Researcher: The binder covers a patch of loops, helices and strands on a pyridoxamine 5'-phosphate oxidase family protein from a Chloroflexota bacterium.

The target sequence is: MNWLEFSAAAPELASFAAERLRDTGILILATNRADGWPRISPCEAYVVDGDLMLGMMWQSKKALDLQRDPRISLATPQAHHDAPFGDLKLYGRAIAIHDRPRKQALEDAQEAAINWRPTEPYHVFAVDIERAGFISFGKDRRMMRWSAASGLETLRHPDAGQETI

The starting minibinder, 87 residues long, is: GIKIKTYKASEVNIGGAVLETAERLGFTTDIEKKYALADVLDRFLIKQGIAAMVWFDPKADQIEVEAREEVLTDEVIAKIDAFMKSL

Here is the predicted structure of the unmutated complex.
Amino acid sequence: MNWLEFSAAAPELASFAAERLRDTGILILATNRADGWPRISPCEAYVVDGDLMLGMMWQSKKALDLQRDPRISLATPQAHHDAPFGDLKLYGRAIAIHDRPRKQALEDAQEAAINWRPTEPYHVFAVDIERAGFISFGKDRRMMRWSAASGLETLRHPDAGQETI
Amino acid sequence: GIKIKTYKASEVNIGGAVLETAERLGFTTDIEKKYALADVLDRFLIKQGIAAMVWFDPKADQIEVEAREEVLTDEVIAKIDAFMKSL
Repeated sequence: MNWLEFSAAAPELASFAAERLRDTGILILATNRADGWPRISPCEAYVVDGDLMLGMMWQSKKALDLQRDPRISLATPQAHHDAPFGDLKLYGRAIAIHDRPRKQALEDAQEAAINWRPTEPYHVFAVDIERAGFISFGKDRRMMRWSAASGLETLRHPDAGQETI
Repeated sequence: GIKIKTYKASEVNIGGAVLETAERLGFTTDIEKKYALADVLDRFLIKQGIAAMVWFDPKADQIEVEAREEVLTDEVIAKIDAFMKSL
């Protein structure tokens, strides 16, 4: 599902991701290399016109990975070992965008956020979200997962689950 | 500078690889098939090592190839023209 549909289905997870994107403008991507090894890359990400959009330099290795194999994992960046705000992961497919109106909307969002527009060729992808996972630590710690089939589920937290190995 | 080469999307034959791409993407409408055409052209440009972006403007019915001026030489444009005609 797109970002708008995900936000309606899992509003708490979508709100967390939106806050982290406002703070950082970045997601950490995992893509599949041609040889089967994982690739980790930081990527600018924006919520624009109901899509989670990724802008990538033309022929960048992560963009070529996604053109070959659209499967993608995304993580909110984390700077602190105890994750006081939590970690969100999204899983799905990156869909290449060729829509000129959406290209313009993305560039307007980039200019508004960081006072910059691309002047070089680049790729645009929108994320088709299939699953999500969330974990936080500390006093109000939670563990959750989401899929279109199961909806949002609260799981037993691993700090409580030492006996469930 | 930036140079843009345009094609009228309705003048391009929508067959073969474009219809296969449209089916893979779940595209069924005439407008959606023109987005599939843009995707097919983009993959061709990547394969050829042509550093260009491909856009579709549905209001103008235009496929746009956007690149630095030195990329879109007469030879490169002729190659793209030939590919578009081969569809």

Modeller: Every structure and binding verdict here is computed, not measured. Edits are always to the binder, and each mutant is compared with the baseline, the best design so far.

Researcher: A51V: keep or toss, binding-wise?

Modeller: Toss; predicted binding worsens sharply. A51 sits in a binder loop against the target's W58, and with valine there is no reliable pose. The branched side chain may need more room than this spot offers.

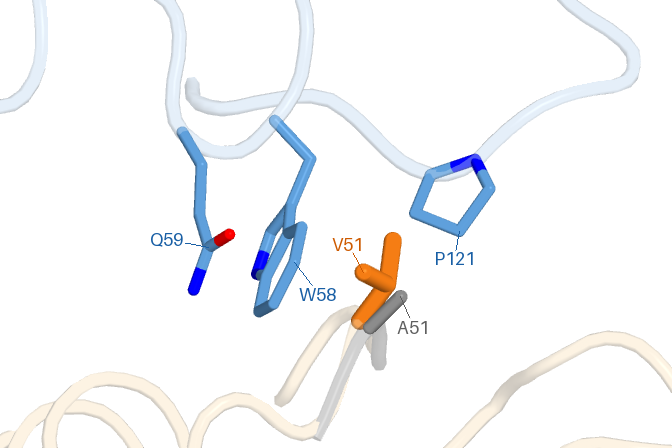
A51V laid onto the baseline pose, with the old side chain gray, the new one orange, and target residues W58, Q59 and P121 blue. In every panel, a dashed line is a polar contact in that particular model; the description keeps to bonds found in a majority of the models.

Researcher: Would D42S with I46T make the binder better?

Modeller: Probably, yes, and this becomes the baseline. Both lie in helix 2. D42 rested against target H98, whereas serine only grazes H98 and Q67. I46 hardly reached the target, but threonine packs against Q59 and makes a backbone hydrogen bond to it. Either edit could be responsible.

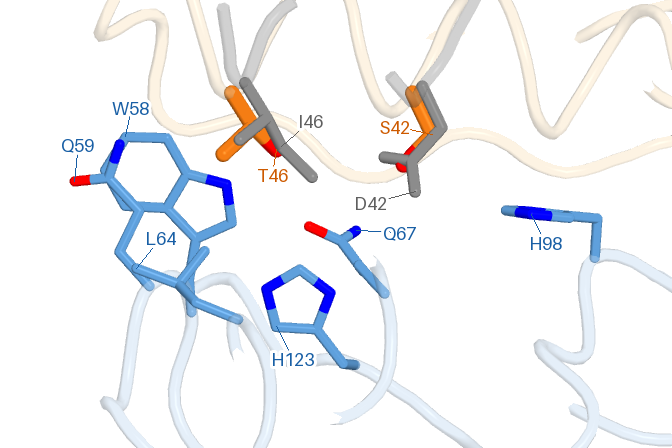
D42S and I46T beside target W58, Q59, Q67, H98 and H123.

Researcher: Is the mutant with D39W and A51W expected to keep, gain or lose binding?

Modeller: Likely to lose a great deal. In helix 2, D39 hydrogen-bonds to target H98, while A51 touches target W58. The mutant cannot be placed with confidence, perhaps because either bulky ring crowds the interface.

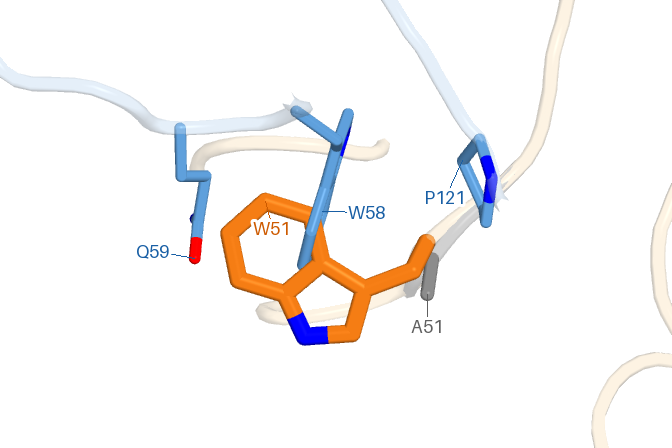
A51W overlaid on the baseline pose near target W58, Q59 and P121.

Researcher: Does M53D with F56Y improve binding?

Modeller: No, it makes predicted binding far worse. In strand 2, M53 lies against target P121 and Y122, and F56 pairs its backbone with target H98 and R100. No convincing complex emerges. Burying a charge in place of methionine could be costly, though the tyrosine may also matter.

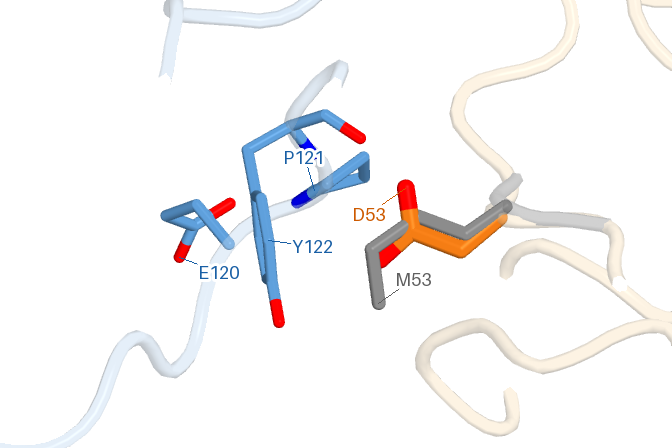
M53D overlaid on the baseline pose near target E120, P121 and Y122.

Researcher: I only have budget for mutants that improve binding. Does A38D with M53L qualify?

Modeller: It doesn't; modelled binding falls steeply. A38 in helix 2 touched target H98, and M53 met P121 and Y122, but the mutant's placement is uncertain. Aspartate adds charge and bulk, while leucine branches where methionine is flexible. Either might spoil the fit.

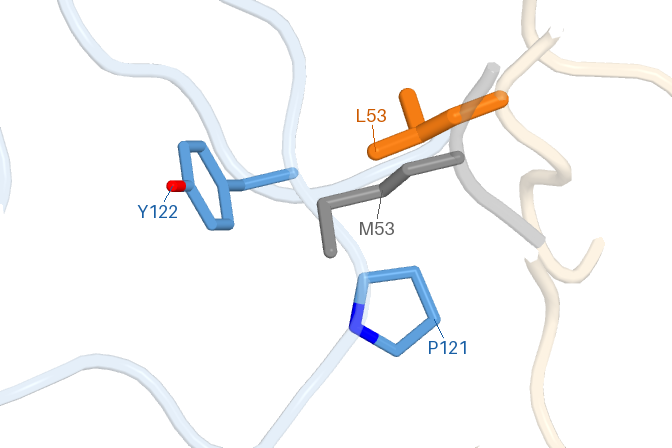
M53L overlaid on the baseline pose near target P121 and Y122.

Researcher: If the binder carried I50Q and F56Y, would binding get stronger?

Modeller: No, it is predicted to weaken greatly. Loop residue I50 only brushes target W58, and F56 bonds through its backbone, so the contacts don't explain why a dependable pose disappears. Both mutants carrying F56Y fare badly, but neither isolates it.

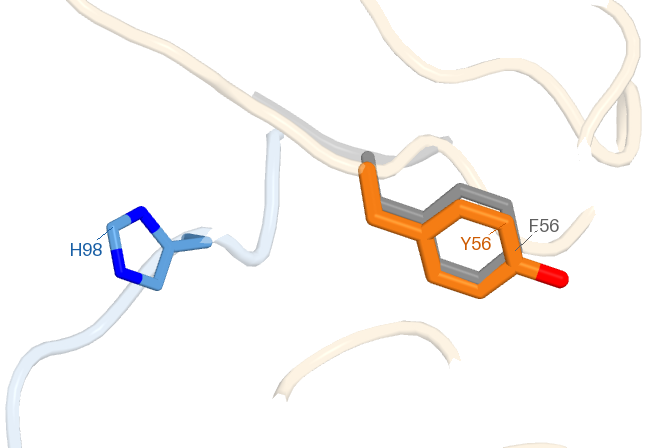
F56Y beside target H98.

Researcher: W55F: keep or toss?

Modeller: Keep; predicted binding improves greatly, making this the baseline. The tryptophan in strand 2 touched target H98, R100, K103, Y122 and V124. Phenylalanine keeps H98, R100 and K103 and adds D99.

Elsewhere, binder R24 gains a backbone hydrogen bond to target R93, and binder L25 meets target P70 and I95. The binder gives up hydrogen bonds from R43 to target Q67 and from F56 to target R100, along with D57's packing against R100. The smaller ring may let it settle with helix 1 against the target.

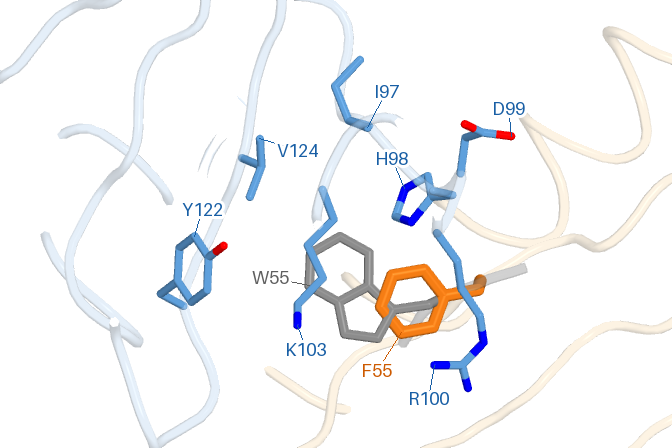
W55F among target H98, D99, R100, K103, Y122 and V124.

Researcher: Would D39G with V54L make the binder better?

Modeller: Probably not; it looks far worse. D39 and strand 2's V54 both hydrogen-bond to target H98, the latter through backbone, and the mutant finds no trustworthy pose. Glycine removes a bonding side chain and may loosen the helix, while leucine may crowd its neighbours.

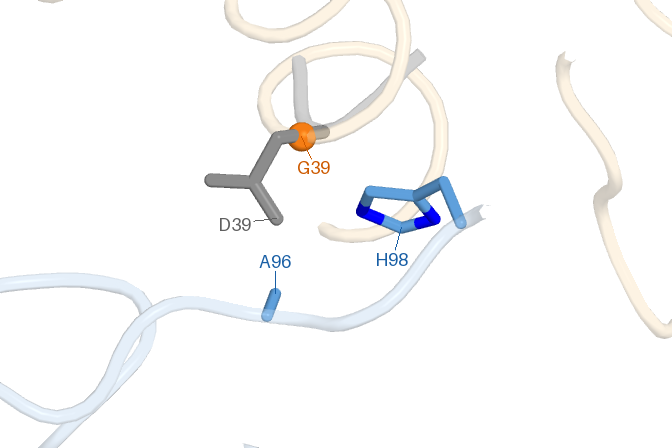
D39G overlaid on the baseline pose near target A96 and H98.

Researcher: Should I expect A17E with L25I to keep, gain or lose binding?

Modeller: Likely to gain, so both helix 1 edits join the baseline. Position 17 makes no consistent target contact before or after. Isoleucine, hydrophobic like leucine, still lies against target P70 and I95. Binder R43 regains its hydrogen bond to the backbone of target Q67, but the edited residues' own contacts don't explain the gain.

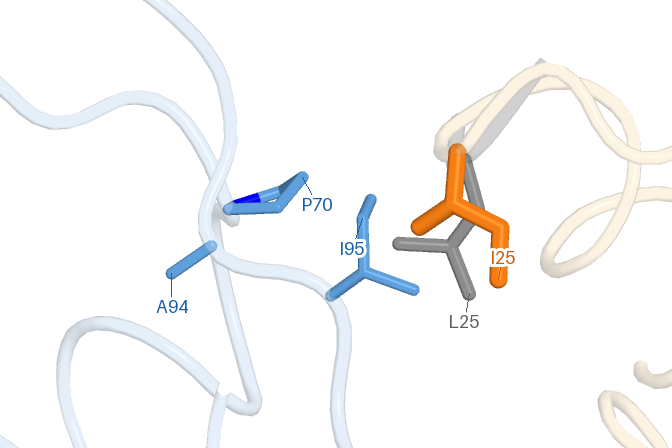
L25I beside target P70, A94 and I95.

Researcher: Does S42L improve binding?

Modeller: No, computed binding is much worse. Leucine packs against target H98, which serine only skimmed. Binder A52 gains a backbone hydrogen bond to target W58, and M53 reaches target W58 and H123. However, binder R24 and I25 come off target P70, and I25 also leaves I95. Extra bulk here seems to tip helix 1 away.

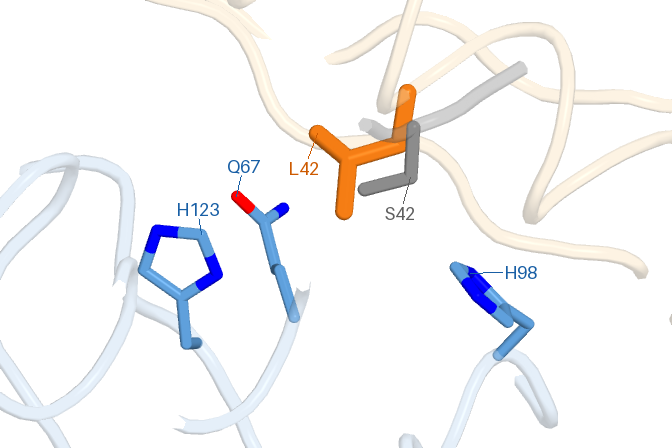
S42L beside target Q67, H98 and H123.

Researcher: Does S42R with G49Q earn a place in my budget?

Modeller: It doesn't; expected binding drops heavily. S42 lightly touches target Q67 and H98, as loop residue G49 does Q59, and the mutant has no clear docking position. Arginine may be too large, as leucine seemed to be, or the loop may need glycine's flexibility.

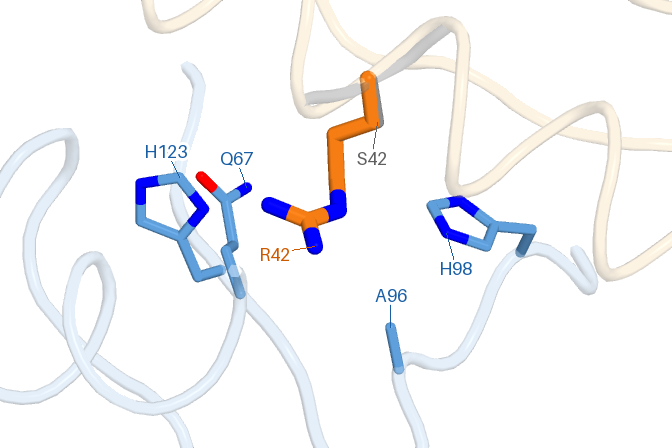
S42R overlaid on the baseline pose near target Q67, A96, H98 and H123.

Researcher: If the binder carried R24K, would it bind more strongly?

Modeller: No, predicted binding would be much weaker. R24 in helix 1 leans on target P70 and makes a backbone hydrogen bond to R93. Lysine holds no lasting contact, and binder F55 loses target D99. The charge is unchanged, so arginine's reach and flat, hydrogen-bonding tip probably matter.

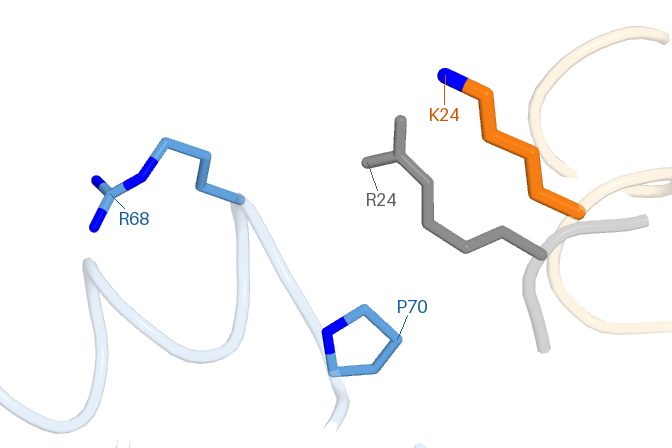
R24K beside target R68 and P70.

Researcher: A51D with E64V: keep or toss?

Modeller: Toss; modelled binding worsens severely. The binder adopts a different pose, with position 51 trading its packing against target W58 for a hydrogen bond to Q59. In strand 3, position 64 loses its salt bridge to target R100 and touches H98 instead. The new contacts apparently fail to compensate.

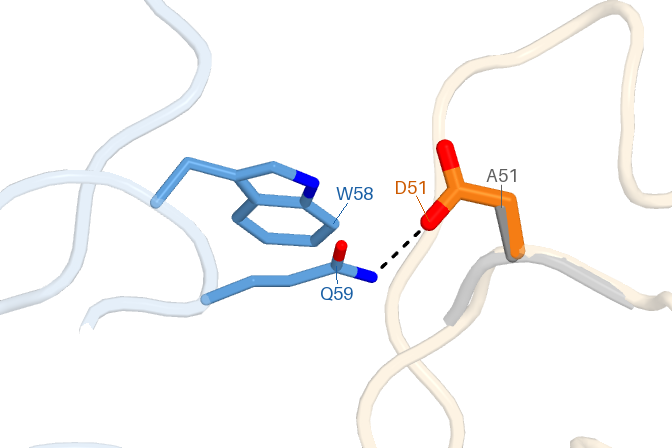
A51D near target W58 and Q59, with the old binder laid onto the new pose.

Researcher: Would L45V with F55T make the binder better?

Modeller: Probably not; it looks much worse. L45 in helix 2 scarcely meets target W58, but F55 lies across H98, D99, R100 and K103. The mutant yields no credible arrangement. Small, polar threonine probably cannot replace the ring's broad surface, though L45V may contribute.

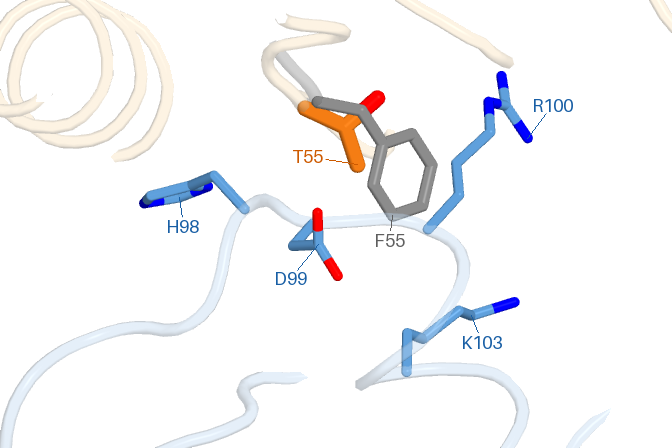
F55T overlaid on the baseline pose near target H98, D99, R100 and K103.

Researcher: Is A51L expected to keep, gain or lose binding?

Modeller: Likely to lose, by a wide margin. Alanine fits against target W58, whereas leucine leaves the pose unresolved. As with valine, a larger hydrophobic side chain is enough to do the damage, suggesting a tight space.

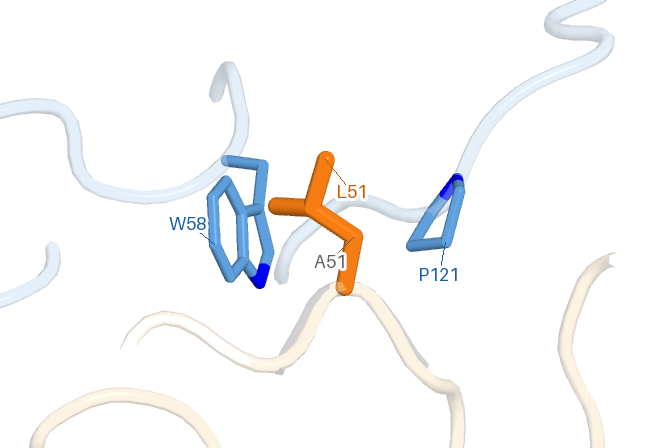
A51L overlaid on the baseline pose near target W58 and P121.

Researcher: Does T46N with M53D improve binding?

Modeller: No, it makes predicted binding worse. Asparagine keeps threonine's hydrogen bonds to target Q59 and Q67 and adds one to W58, but loses packing against Q67 and H123. Aspartate still touches target P121, while replacing methionine's packing against K103 and Y122 with a salt bridge to K103 and a hydrogen bond to Y122's backbone. These polar contacts may not repay the lost packing and the cost of shedding water.

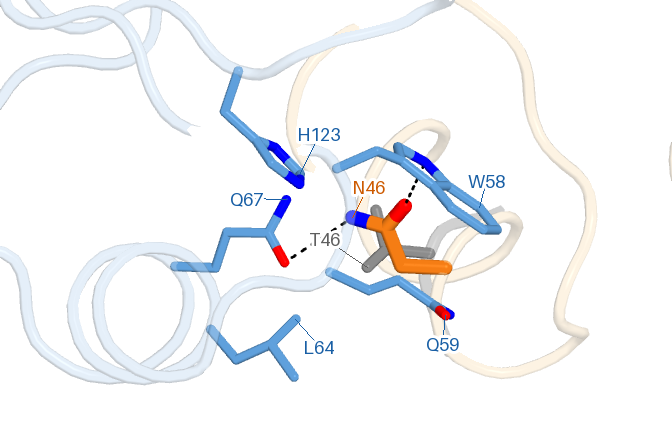
T46N beside target W58, Q59, L64, Q67 and H123.

Researcher: Which design comes out best overall?

Modeller: The one carrying A17E, L25I, D42S, I46T and W55F, which is predicted to bind far better than the start and has a confidently modelled interface.

Its sequence is: GIKIKTYKASEVNIGGEVLETAERIGFTTDIEKKYALADVLSRFLTKQGIAAMVFFDPKADQIEVEAREEVLTDEVIAKIDAFMKSL

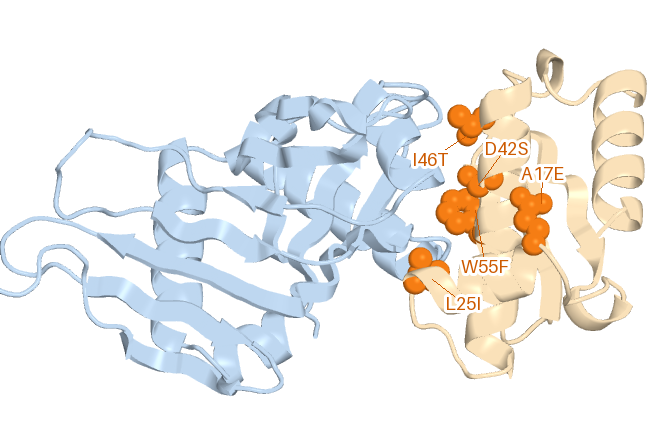
The final complex, with the target pale blue, the binder pale orange, and side chains that differ from the start as orange spheres.

Researcher: What does this target want from a binder?

Modeller: The predictions favor surrounding target H98 with binder Y35, A38 and D39 from helix 2 and backbone hydrogen bonds from V54 and F56 in strand 2. Position 55 does best with phenylalanine, an aromatic ring smaller than tryptophan. On helix 1, they favor arginine at 24 and hydrophobic packing from 25 against target P70 and I95, with nearby binder F27 also meeting I95.

The best model also has T46 bonding to target Q59 and Q67, and M53 lying against target K103, P121 and Y122. Salt bridges join binder E64 and E66 to target R100, and binder R68 to target E120, though no single edit isolates these residues' contributions.

The predictions favor keeping positions 42 and 51 small, as serine and alanine. They argue against added bulk at either and against lysine at 24. More tentatively, since those edits come in pairs, they discourage removing D39, putting tyrosine at 56, or trading the packing at 53 and 55 for polar side chains.